Biochemist: Which surface of the target, a VRR-NUC domain-containing protein from a Candidatus Kaiserbacteria bacterium, does this 64-residue minibinder cover?

The target sequence is: MHRAARRDKNEAEIIEALRRHGYSVDQVDSDGTPDLLVGFAGINLLMEVKSKSGKLTKPQVKWHEHWGGQKAIIRSVDEALNVAEGYFNA

The starting binder is: MKLMVDGRLTDDPAELIAFFRRELDRLRRLLAAAEADPRATRRERTALRRHIRRVEALIEELQQ

Modelled complex:
């Protein structure tokens, strides 16, 4: 699929960068859930990967409204690294 | 401190230390690779060193 191939490239760059900076990363492939599960030192963070202009879909909005765990929306490698650094080093 | 280790909630210092030592080993391997890789950035190496120091501190705290 065109979206899947483009998602793979952008997401792959973010995954590689997070892993190179010392985070465990795996992909979550479910409708409405964030794209990445990120871990460090016993703590998890979910990350939703969007393009610069991307908006949450209705399923994503619904999921984010009721999920009681930690989650973030990120749009670039730099943002992913900044969020992870701030969250896990807090 | 309590973590889920091997699917069970635990506060046993020995189990927690073992978990953090595996994390430390992973981070040390990543740092060694980054130090050998001319394409690795200063940000990558700095982050890995900071993460290692944090995990070392967690282990030290559990040993007290």

Structural biologist: It covers a helix end and loop running from R20 to Y23, the strand residue F40 with the adjoining A41 and G42, and the target's C-terminal helix from D78 onward. The binder's second helix makes most of the contacts, helped by its first helix and a short strand. All structures and outcomes here are computed predictions, with no measured affinities behind them.

Biochemist: What does H51N do in the binder's second helix?

Structural biologist: It ranks higher and becomes the best design so far. The histidine hydrogen-bonds to the target's H21 backbone and to Y23, and rests against G22, Y23 and F40. Asparagine keeps just the backbone bond and the F40 contact, while binder R50 settles closer against target E85. The compact amide may supply that bond with less crowding.

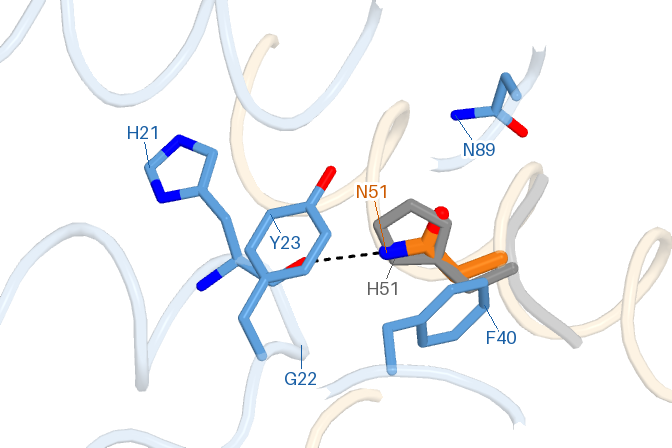
H51N beside target H21, G22, Y23 and F40, with the old side chain gray, the new one orange and target residues blue. The close-ups each come from a single predicted structure, whose polar contacts are dashed; the discussion ignores those that don't recur across predictions.

Biochemist: How about F19L, E23Q and L48Y together?

Structural biologist: That variant ranks far lower. In the best design so far, F19 touches target G42, E23 bonds to the target's A41 backbone, and L48 lies against target H21. With these edits the binder cannot be placed reliably, so I cannot say which is responsible.

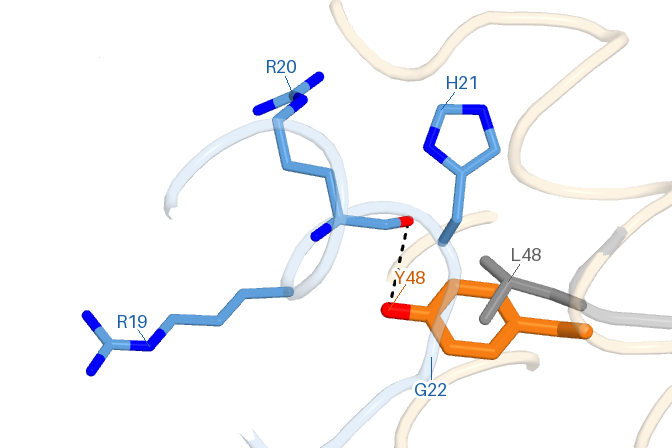
L48Y near target R19, R20, H21 and G22.

Biochemist: And replacing arginines with R26M and R50N?

Structural biologist: The ranking is about level, so neither edit is kept. R26's hydrogen bond to the target's G22 backbone and R50's salt bridge to target E85 both disappear, and neither replacement holds a contact. Binder E23 shifts from target A41 to F40, which L27 leaves. Those arginine interactions look dispensable in this setting.

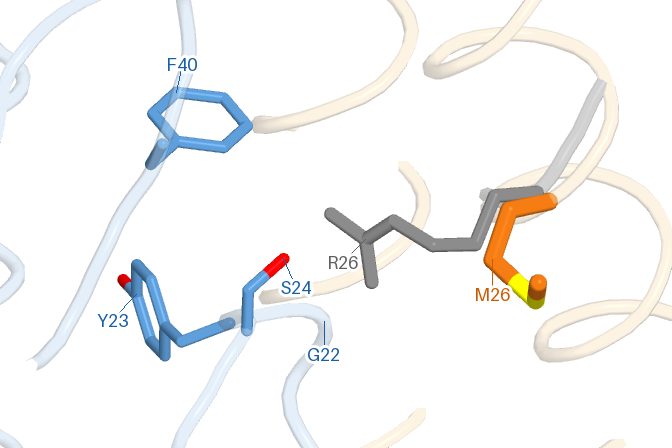
R26M alongside target G22, Y23, S24 and F40.

Biochemist: What comes of F19M, E23K and E44N?

Structural biologist: They are predicted to diminish binding greatly. M19 and K23 let go of the target's G42 and A41, and binder R26 and L27 lose contacts too. N44 still lies against target R20 and H21, but a neutral amide cannot keep glutamate's salt bridge to R20. That lost charge may matter, though it is not tested alone.

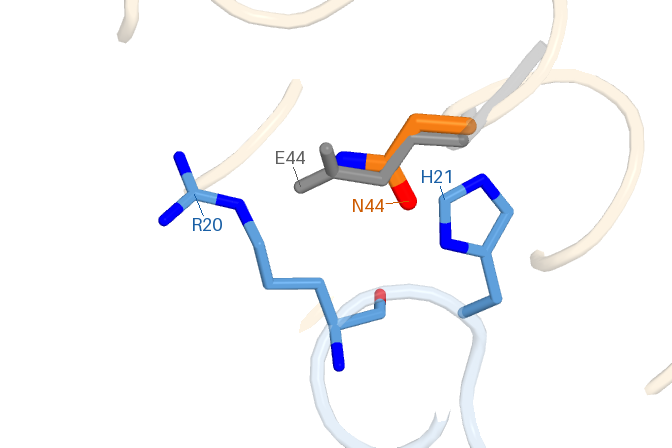
E44N with target R20 and H21.

Biochemist: Suppose the binder takes N51S and L58V.

Structural biologist: It ranks much worse. L58 only grazes target A41, whereas N51 bonds to the target's H21 backbone and touches F40. Serine may be too short to do the same, but the variant has no dependable docked position in which to check.

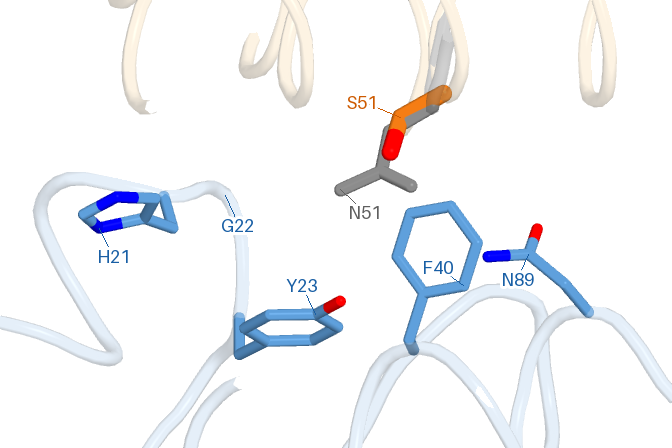
N51S amid target H21, G22, Y23, F40 and N89.

Biochemist: Where do R43Y and E44W leave it?

Structural biologist: Far lower in the ranking, with its placement uncertain. R43 forms salt bridges with target D78 and E85, bonds to N82 and leans on L81, while E44 pairs with target R20. Bulky, uncharged rings can replace none of those charge pairings, which plausibly explains the fall.

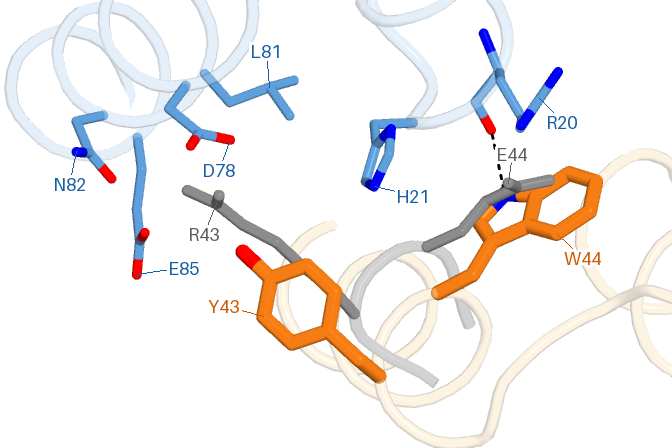
R43Y and E44W near target R20, H21, D78, L81, N82 and E85.

Biochemist: What about L30T with N51Y?

Structural biologist: This pair also ranks much lower. Binder position 30 stays at the fringe. Tyrosine at 51 bonds to target Y23 and lies against it and F40, but gives up the H21 backbone bond. Binder R54 and R26 gain hydrogen bonds, while A47 loses target H21 and R50 loses E85. The large ring may displace the helix from its seat.

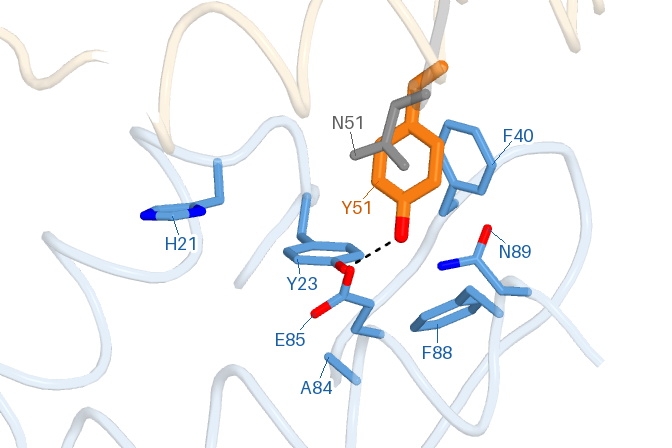
N51Y among target H21, Y23, F40, E85, F88 and N89.

Biochemist: And L30F alone, in the first helix?

Structural biologist: It ranks worse. Like leucine, phenylalanine merely brushes target R19 and G22, so the added bulk finds no surface to bury. Binder L27 loses target F40, E23 moves from A41 to F40, and R50 gains a bond to target Y23. These shifts do not clearly explain the drop.

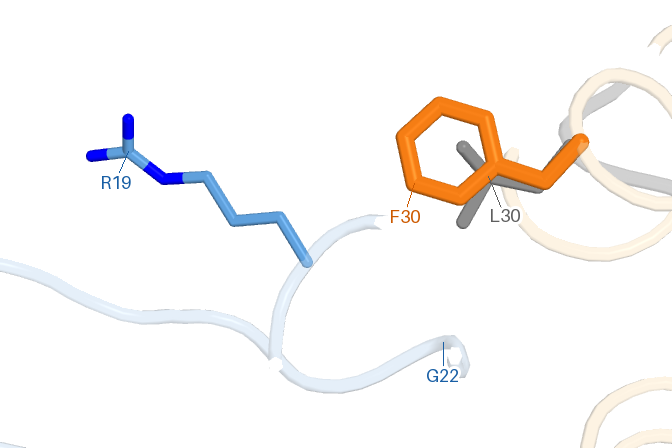
L30F next to target R19 and G22.

Biochemist: How does the binder fare with R21Q, E23K and E44D?

Structural biologist: The combination is predicted to boost binding, and all of it carries forward. Binder position 21 is away from the target before and after, and K23 gives up the A41 contacts. The shorter D44 keeps the salt bridge to target R20 and adds a hydrogen bond to H21. Binder N51 now bonds to target Y23 and F20 takes over G42 from F19, though R26 and D37 lose their polar links. E23K also appears in the variant with E44N, so an acid at 44 is an appealing explanation, but no edit is isolated.

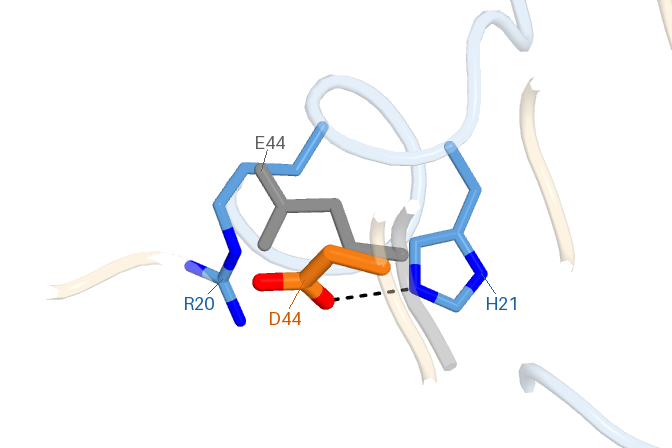
E44D facing target R20 and H21.

Biochemist: What happens on adding M4T and R54T?

Structural biologist: That ranks better again, giving a new best design so far. Position 4, in the binder's strand, stays off the target. R54 lies along target F40 and N89 and bonds to the F88 backbone; threonine keeps F40 and bonds to N89 instead. Its methyl and hydroxyl may suit this partly greasy, partly polar spot with less flexibility to lose, although M4T could contribute too.

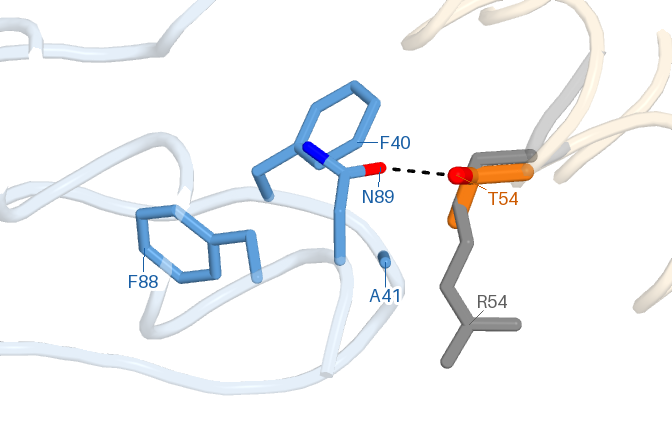
R54T by target F40, A41, F88 and N89.

Biochemist: What is the effect of F20D in the first helix?

Structural biologist: The design ranks lower. The binder's phenylalanine covers target A41 and G42, small residues that leave room for a flat ring. Aspartate offers little nonpolar surface and stays clear of them, and binder L3 loses G42 as well.

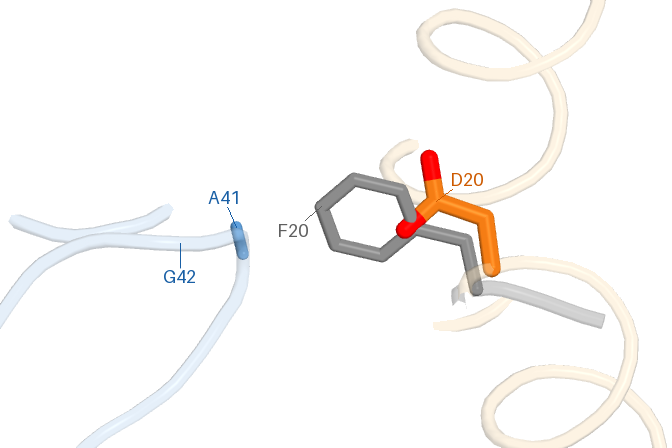
F20D opposite target A41 and G42.

Biochemist: And F20L, D44W and N51Q in one variant?

Structural biologist: Predicted binding is sharply diminished, and no trustworthy arrangement emerges. The edits remove the ring over target A41 and G42, take away the acid facing R20, and lengthen the amide that now bonds to target H21, Y23 and N89. Any of these could hurt.

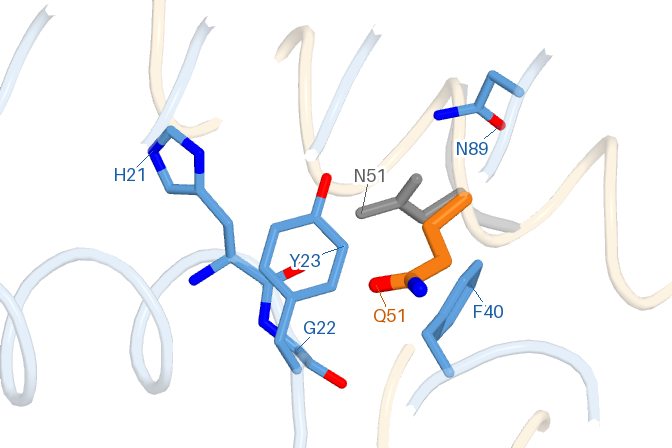
N51Q, with the variant overlaid on the earlier design's pose, near target H21, G22, Y23, F40 and N89.

Biochemist: Does anything change with F20Y, L30Y and A47Q?

Structural biologist: Yes, the variant ranks far worse, and its docking is unresolved. Each edit adds bulk: over target A41 and G42, at the rim by R19, and where the binder's small A47 sits against target H21. Crowding is possible, but I cannot assign it to one site.

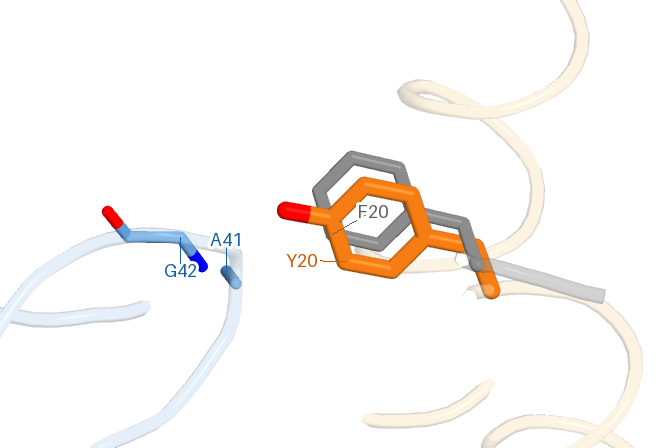
F20Y near target A41 and G42.

Biochemist: What about L27F plus R50K?

Structural biologist: They rank much lower. Yet F27 touches target G22 and F40 just as leucine does, and K50 keeps arginine's salt bridge to target E85 and its contact with N89. The contacts do not account for this result.

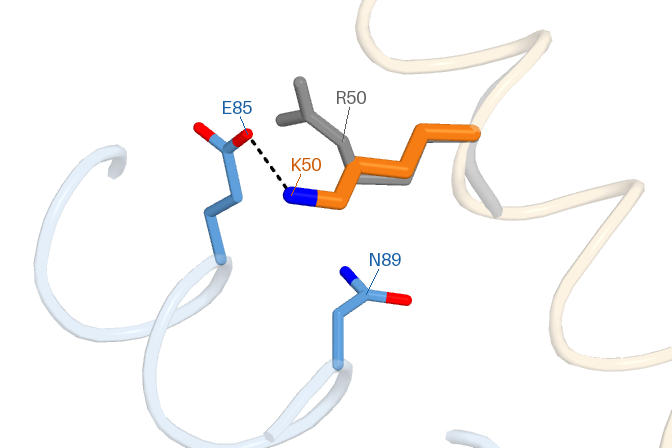
R50K beside target E85 and N89.

Biochemist: How do F20N, R26E and R43N turn out?

Structural biologist: They are predicted to diminish binding substantially. None of the new side chains stays on the target. R26 is already marginal, but F20's cover of target A41 and G42 goes, along with R43's hold on target D78, L81 and N82. Binder D44 also loses its salt bridge to target R20. Loosening both ends of the interface probably adds up.

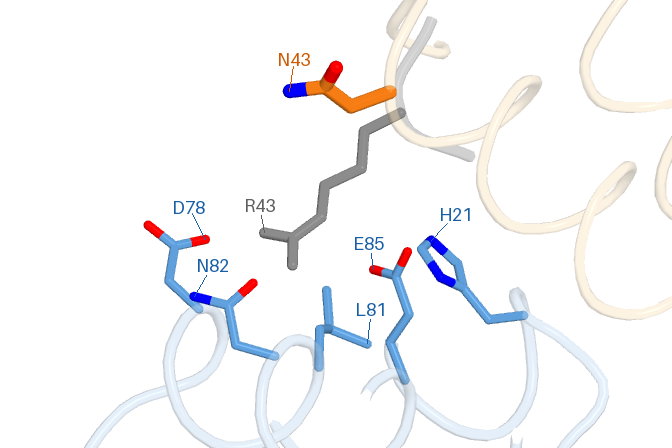
R43N with target H21, D78, L81, N82 and E85.

Biochemist: Take L3I, L48F and R50A.

Structural biologist: That design ranks far lower and has no reliable placement. The original residues touch the target at G42, at H21, and at E85 and N89, respectively. Both variants with an aromatic at binder 48 do poorly, hinting at limited room beside H21, but both carry other edits.

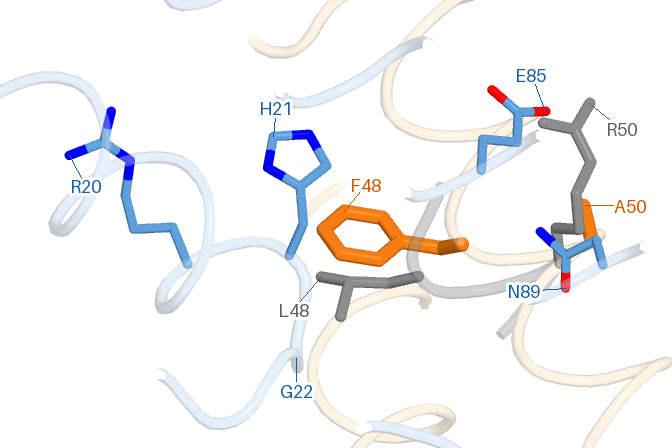
L48F and R50A near target R20, H21, G22, E85 and N89.

Biochemist: And F20L by itself?

Structural biologist: It ranks worse. Leucine is hydrophobic, yet it fails to keep phenylalanine's contact with target A41 and G42, and binder L58 also slips off A41. Together with F20D, this suggests the site needs the ring's reach and shape as well as its nonpolar character.

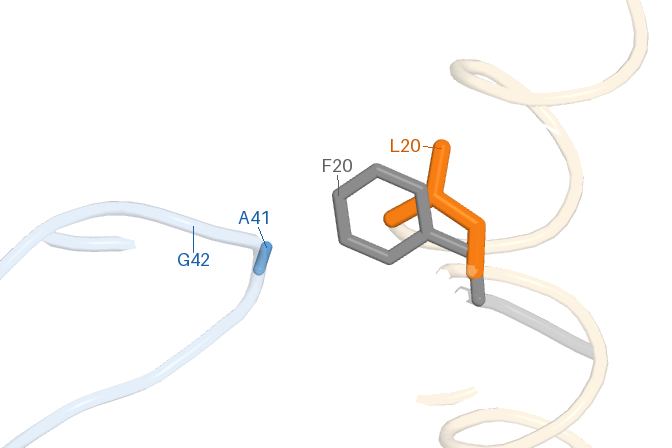
F20L across from target A41 and G42.

Biochemist: What do R43H, D44S and T54Y give?

Structural biologist: A much lower ranking, with the complex too uncertain to read new contacts from. Histidine and serine are poor substitutes for the charges pairing with target D78 and R20, and tyrosine is far larger than the threonine beside target F40 and N89. Their separate effects are unknown.

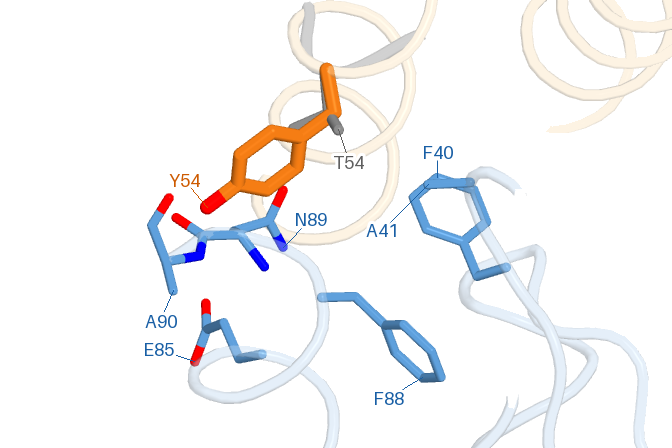
T54Y, with the variant overlaid on the earlier design's pose, near target F40, A41, E85, F88 and N89.

Biochemist: Which design comes out best overall?

Structural biologist: The one carrying M4T, R21Q, E23K, E44D, H51N and R54T. It ranks far higher than the start, and its interface is predicted with confidence.

Its sequence is: MKLTVDGRLTDDPAELIAFFQRKLDRLRRLLAAAEADPRATRRDRTALRRNIRTVEALIEELQQ

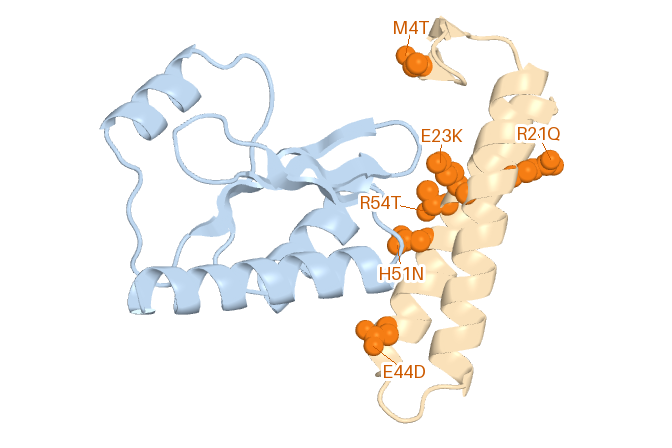
The final complex, with the target pale blue, the binder pale orange and side chains that differ from the start as orange spheres.

Biochemist: So what does this target want from a binder?

Structural biologist: The predictions favor compact polar side chains along the binder's second helix: asparagine at 51 for the target's H21 backbone, Y23 and N89, aspartate at 44 for R20 and H21, and threonine at 54 for F40 and N89. They also favor phenylalanine at binder 20 over target A41 and G42. Single edits support the choices at 20 and 51; the rest is inferred from combinations and contacts.

Arginine at binder 43 supplies the charge for target D78, whereas R50's pairing with E85 appears less essential. Modest nonpolar residues complete the fit: binder A47 and L48 at target H21, L27 and V55 at F40, L3 at G42 and L58 at A41. The models argue against giving up the phenylalanine at 20, removing the charges at 43 and 44, or adding large rings at binder position 30 or along the contact face of the second helix.